The target was a bacterial Rhs element Vgr protein.

Target sequence: MSGVLTIQILINGITIADSLKLYSIQTHSNASGIAQAQITFVLDVASGSSAIPSEADAWIFGDQLDIRAGYDSRDETIFKGILESKTFISESAEGSRLEIFCQDNNYEPIANNKTFEFKFGENVFSSRLTLENEGGFTGVVSTQGNSIFVPGMEVNLQNFGKDYDGERTISTVNHHINSGDWLSEIDLS

Starting nanobody, numbered sequentially along the chain: QVQLQESGGGLVQPGGSLRLSCAASGSTSSILTMGWYRQVPGKERELVATISIQGRTYFADSARGRFTISRGNAKNTVYLQMNNLKPEDTAVYYCWSITRENFTTDTWGQGTQVTVSS

Predicted structure:
Amino acid sequence: MSGVLTIQILINGITIADSLKLYSIQTHSNASGIAQAQITFVLDVASGSSAIPSEADAWIFGDQLDIRAGYDSRDETIFKGILESKTFISESAEGSRLEIFCQDNNYEPIANNKTFEFKFGENVFSSRLTLENEGGFTGVVSTQGNSIFVPGMEVNLQNFGKDYDGERTISTVNHHINSGDWLSEIDLS
Amino acid sequence: QVQLQESGGGLVQPGGSLRLSCAASGSTSSILTMGWYRQVPGKERELVATISIQGRTYFADSARGRFTISRGNAKNTVYLQMNNLKPEDTAVYYCWSITRENFTTDTWGQGTQVTVSS
């Protein structure tokens, strides 16, 4: 295990209160310049005066959101964008949730000249690699969550097989954070 | 599940205008962002413009100043107004969306051809 997952969420540069209980984070970014995030909080409506905590009620559309993730407090940004919607969900008497959707309207996925190796049997949780006529390739690999992955970045596949191995390019990065686990799903072309 | 259907493509002369429409059907209340991509054969799809549920727009550099994007009153229709068209705007234009339920998966229309030629 590479350390303890740590998460920091900032809105307009201010870390959100500990009383807002994080349930999940999903981020989606692609090589064509789109980045989006969905964050879900479990609400503890103890007082009954308002379903939405006062801190979250003060967030306005256009507020800047920065999501950072890492291990042992070595966090790096995995998404930065603006607040586009707030959704209150109450599906049973026992639970309420707040979902926020954010988008980066100017996402520029910049390759940092870093590389990464996916080795079958070592650092790959799951994979689906497809070869098609005329040398077409598409793939999806899941691995331990890591902020290194950026659309447009080159990666190397090893030990999957002669026709699958080699250099591939990241087209899409999806980060999934839930219950203390961080999974990165990487689309390759 | 959301389905997207484009219309309004066609042949137009350089300097002309064209208005593309995209209608969403199915689970349209879950739609977050809509937009347009385009693709020239042999090249990757490229983003043209997006519009969020709050009406915020983004345009690629190639479209900025010439194209406008809007959503209909029910927010499940998106329009791309293309003005001062150039031969390099020739491509298949795809409607695109992302939804709450399929957040990690892009939803695409079938595409509509735009050809700018004298």

Every structure here, and every gain or loss in binding, was computed rather than measured.

The first step was G55D, in the binder's CDR2, where Gly55 had no steady contact with the target. The variant was a better predicted binder and became the current lead. Asp55 made no lasting contact either. Elsewhere, binder Thr33 settled against target Phe101, while binder Gln54 lost its packing and hydrogen bond with target Glu84. These shifts did not clearly explain the gain.

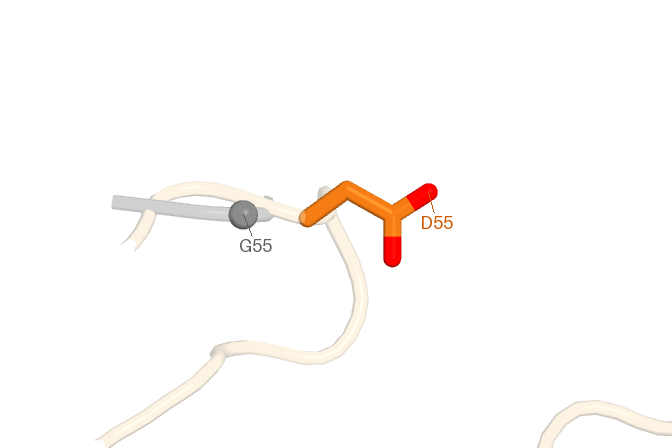
G55D, with the old side chain gray and the new one orange; target residues, blue in close-ups, were too distant to draw. These views use one predicted model apiece and draw its polar contacts as dashes; the text follows the consensus of the predictions, so the two can differ.

Next came R56K. Binder Arg56 lay against target Glu84 and formed a salt bridge with it. Computed binding went down sharply, and the nanobody could no longer be placed with confidence. Lysine kept the positive charge, so arginine's longer reach and flat guanidinium group probably mattered too.

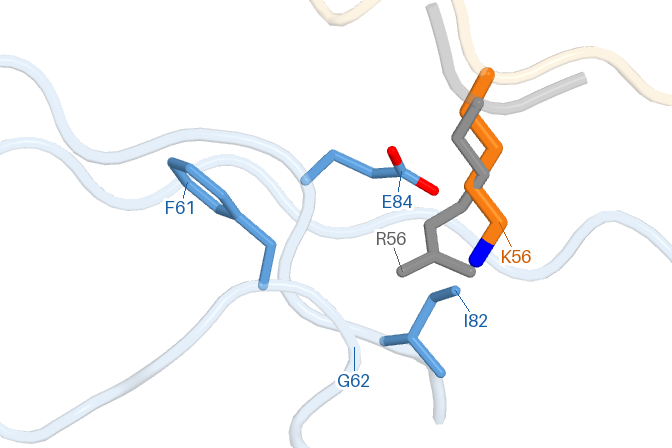
R56K beside target Phe61, Gly62, Ile82 and Glu84.

F103S took us to CDR3, where binder Phe103 covered a patch of target strands: Gln26, Thr27, His28, Gln36, Ala37, Gln38 and Phe101. The edit was predicted to diminish binding greatly. No reliable complex emerged, presumably because a small, polar serine could not fill the space the ring had left.

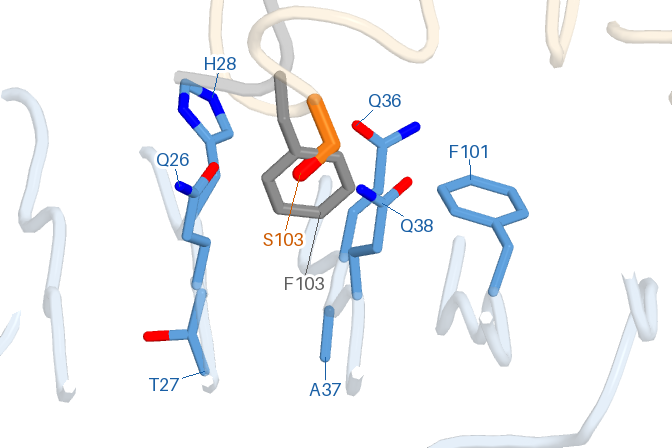
F103S with target Gln26 to His28, Gln36 to Gln38 and Phe101.

F103L put leucine on that same patch. This variant was predicted to bind more weakly than the current lead. Leu103 still reached target Gln26, Ala37 and Phe101, but missed Thr27, His28, Gln36 and Gln38. A smaller hydrophobic side chain apparently did only part of the ring's job.

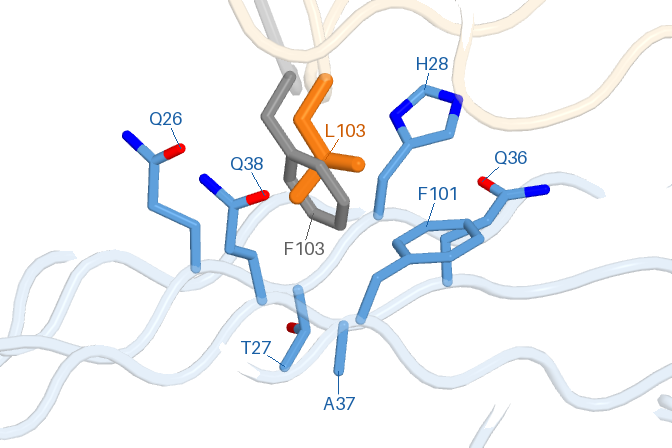
F103L with target Gln26 to His28, Gln36 to Gln38 and Phe101.

With R56Y, the binder arginine paired with target Glu84 gave way to tyrosine. The result was a much poorer predicted binder, with no dependable position on the target. A neutral ring cannot form a salt bridge, so together with the lysine result, this suggested a need for both arginine's charge and its shape.

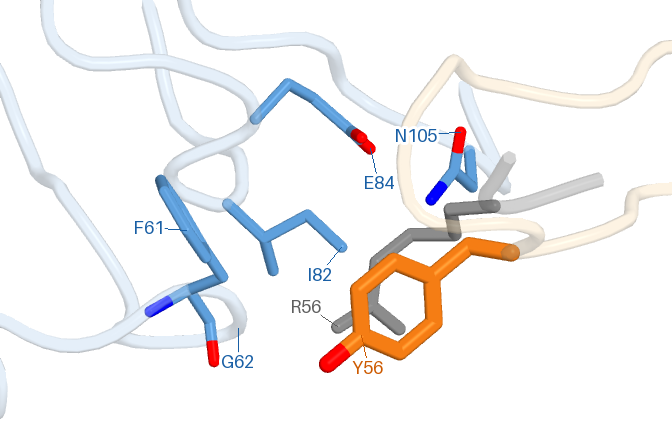
R56Y near target Phe61, Gly62, Ile82, Glu84 and Asn105.

Binder Ser52 also touched target Glu84 and hydrogen-bonded to it, and the next step was S52G. Computed binding fell steeply, leaving no trustworthy arrangement to inspect. Glycine has no hydroxyl to offer a carboxylate, and its flexibility may also have loosened CDR2.

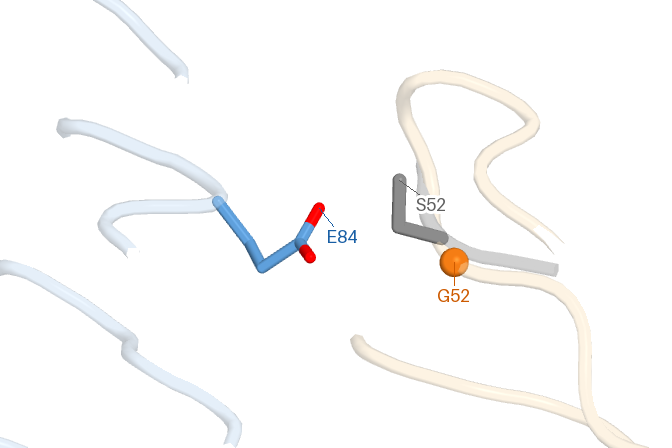
S52G next to target Glu84.

F103T placed threonine where the binder's ring spanned the strands around target His28 and Gln36. The variant was predicted to bind far more weakly, and its placement was uncertain. Like serine, threonine was probably too short and polar to cover this broad surface.

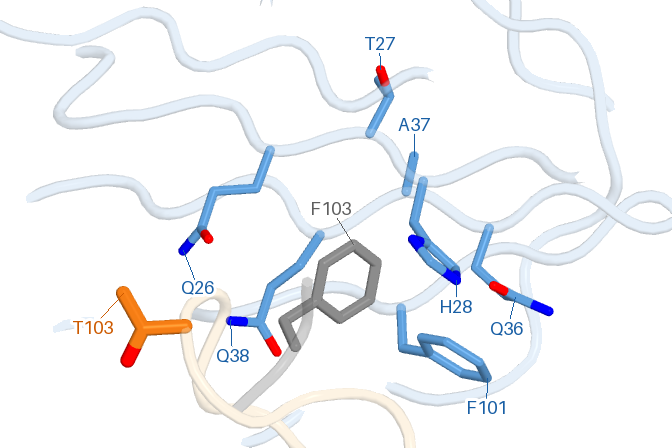
F103T laid onto the earlier design's pose, with target Gln26 to His28, Gln36 to Gln38 and Phe101.

S52T placed threonine where the binder's serine hydrogen-bonded to target Glu84. This edit was predicted to boost binding greatly, and the current lead became G55D+S52T. Thr52 kept both the hydrogen bond and the packing. Binder Gln54 again lay against Glu84 and bonded to its backbone, and binder Leu47 met target Ser32. Threonine retains the hydroxyl and adds a methyl branch, which may have steadied the loop around the glutamate.

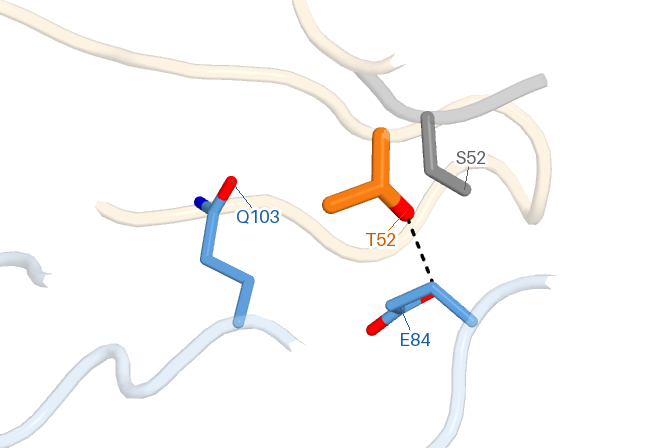
S52T with target Glu84 and Gln103.

Nearby, binder Thr50 hydrogen-bonded to target Gln103, and T50F exchanged it for an aromatic ring. Computed binding went down. Phe50 rested against target Ile34, Gln103 and Tyr107, but the hydrogen bond was gone, as was the packing of binder Arg56 on target Glu84. The added surface evidently did not repay what the bulky ring disturbed.

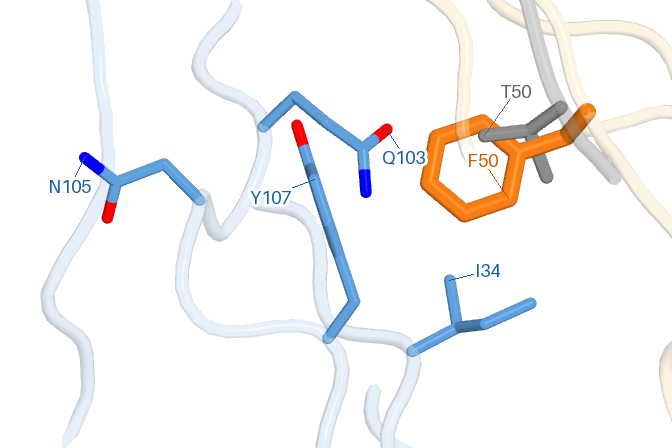
T50F among target Ile34, Gln103, Asn105 and Tyr107.

T104V changed a CDR3 threonine that sat against target Asn174 and His176. The variant was a poorer predicted binder. Val104 only grazed target Gln26, His28 and Asn174, and binder Asp106 lost its hydrogen bond to His28. Since valine is nearly threonine's shape, the hydroxyl probably helped to seat this stretch among polar neighbours.

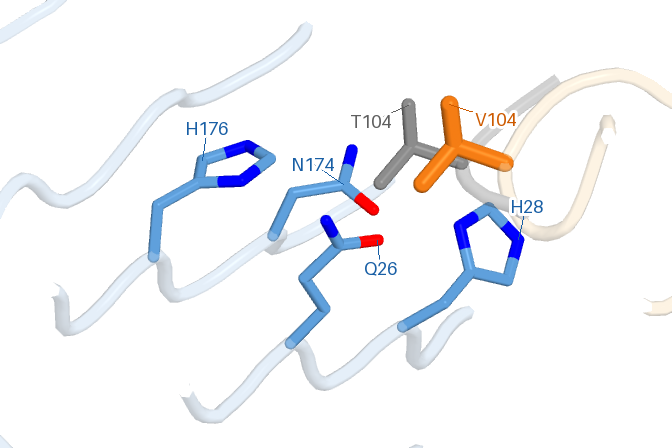
T104V with target Gln26, His28, Asn174 and His176.

Then T52N replaced the binder threonine that touched and hydrogen-bonded to target Glu84. The edit was predicted to diminish binding severely, and it gave no convincing complex. Asparagine can donate hydrogen bonds too, but its amide sits farther from the backbone. The position seemed to call for a short side chain bearing a hydroxyl.

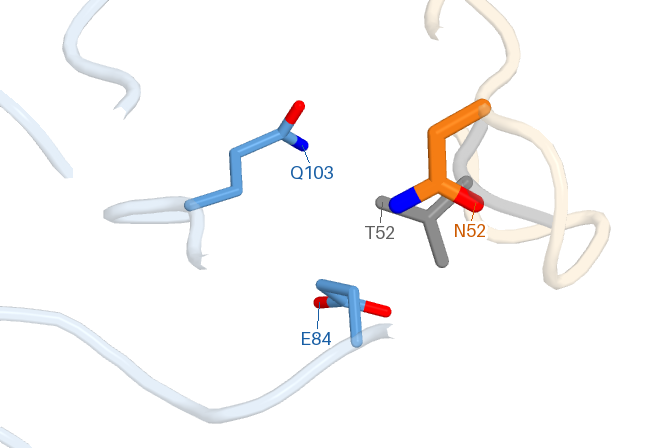
T52N with target Glu84 and Gln103.

I98Q altered a CDR3 isoleucine that only brushed target His28 and Gln36. Computed binding dropped a long way. Gln98 did form a hydrogen bond to Gln36, but binder Asp106 lost its bond to His28, and binder Tyr37 and Tyr58 came off target Ser32 and Ile34, respectively. Isoleucine may have supported the shape of CDR3 more than its light contacts implied.

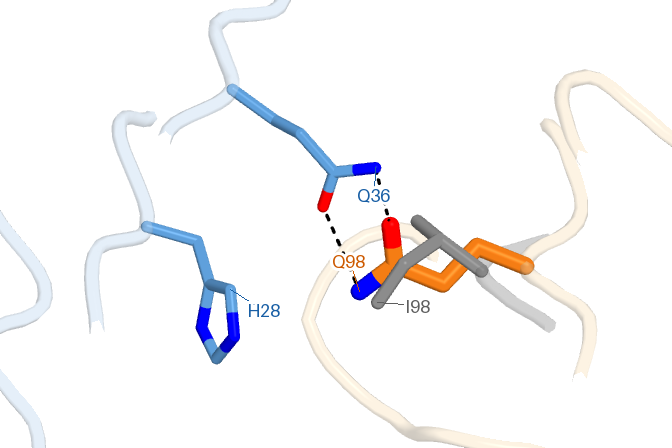
I98Q beside target His28 and Gln36.

Back in CDR2, Y58K replaced a tyrosine resting on target Ile34 and Asn105. This variant was predicted to bind more weakly. Lys58 still touched Ile34, and it added a hydrogen bond to the backbone of target Gly33 and a salt bridge with target Asp104. However, the Asn105 contact disappeared, along with the bond from binder Thr50 to target Gln103. The flat ring perhaps seated the surrounding interface better than a flexible lysine could.

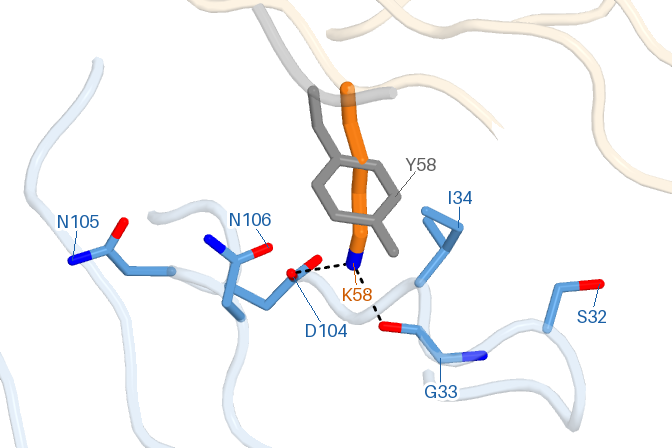
Y58K with target Ser32 to Ile34 and Asp104 to Asn106.

L32G brought us to CDR1, where the binder's leucine leaned on target Phe101. It made a far poorer predicted binder, with no well-defined position on the target. Glycine probably removed a useful hydrophobic contact and may have made the loop floppier.

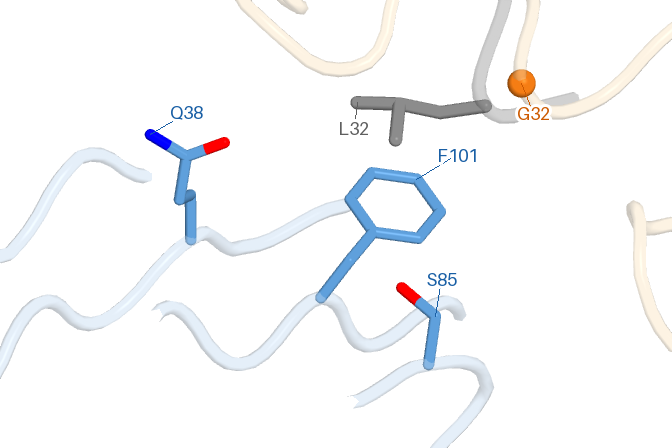
L32G near target Gln38, Ser85 and Phe101.

F103W enlarged the binder ring lying across target Gln26 to His28, Gln36 to Gln38 and Phe101. Computed binding went down markedly. Yet Trp103 touched all the same residues and added a hydrogen bond to Gln38. The losses lay elsewhere: binder Thr33 left target Phe101, binder Leu47 left target Ser32, and binder Thr50 lost its bond to target Gln103. The larger ring may have shifted the whole nanobody, although the contacts did not explain so large a drop.

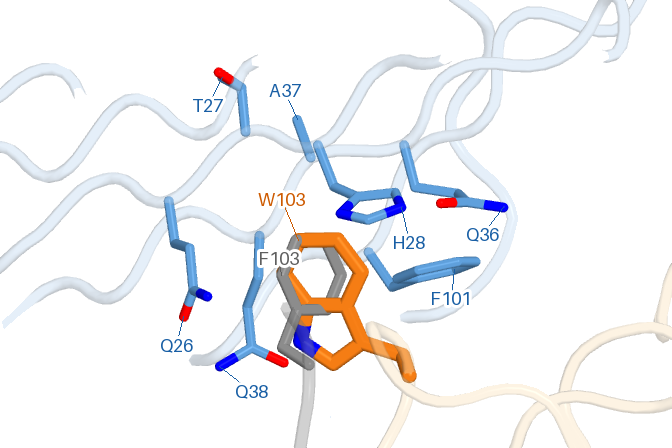
F103W with target Gln26 to His28, Gln36 to Gln38 and Phe101.

T104I put isoleucine in place of the binder threonine beside target Asn174 and His176. The variant was predicted to bind much more weakly. Ile104 moved onto target Gln26, His28, Gln36, Ala37 and Phe101, with its backbone hydrogen-bonding to the first two, while binder Phe103 picked up His176. Binder Leu47 lost target Ser32 and Ile34. As with valine, a nonpolar side chain seemed to draw this part of CDR3 out of place.

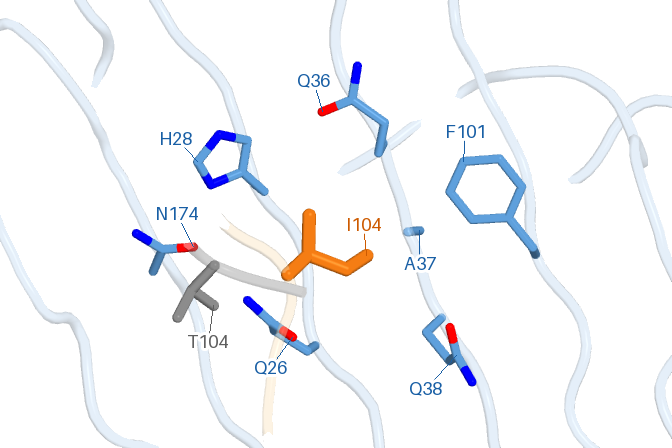
T104I with target Gln26, His28, Gln36 to Gln38, Phe101 and Asn174.

The best design overall was therefore G55D+S52T, predicted to bind far more tightly than the starting nanobody, with a confidently modelled interface.

Final sequence: QVQLQESGGGLVQPGGSLRLSCAASGSTSSILTMGWYRQVPGKERELVATITIQDRTYFADSARGRFTISRGNAKNTVYLQMNNLKPEDTAVYYCWSITRENFTTDTWGQGTQVTVSS

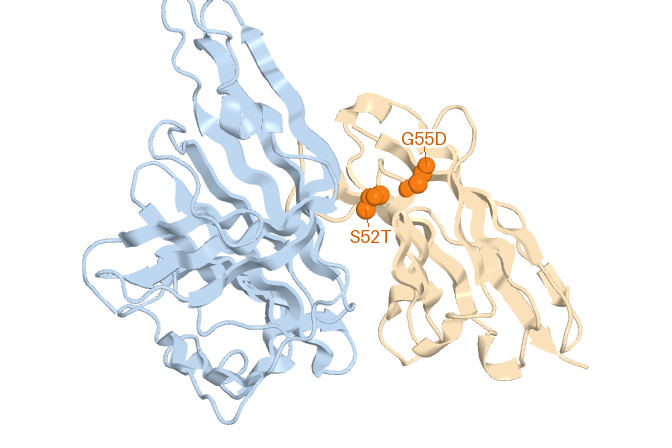
The final complex, with the target pale blue, the binder pale orange and the side chains from G55D+S52T as orange spheres.

So what did this target want from a binder? The predictions favored a CDR2 gathered around target Glu84, with arginine at 56 for the salt bridge, Gln54 reaching the target backbone, and a short hydroxyl side chain at 52, preferably threonine. At binder position 55 they preferred aspartate to glycine, despite the lack of direct contact. On the strands around target His28, Gln36 and Phe101, they favored phenylalanine at binder position 103 over every smaller or larger replacement tried, supported by Leu32, Ile98 and a polar Thr104. Binder Thr50 and Tyr58 were best kept as well, the first bonding to target Gln103 and the second covering target Ile34 and Asn105.

The predictions argued against glycine at binder positions 32 and 52, a bulky ring at 50, glutamine at 98 and nonpolar replacements at 104. They also cautioned against judging an edit by its new hydrogen bonds or salt bridges alone, since several variants gained those while losing contacts elsewhere, and their computed binding went down.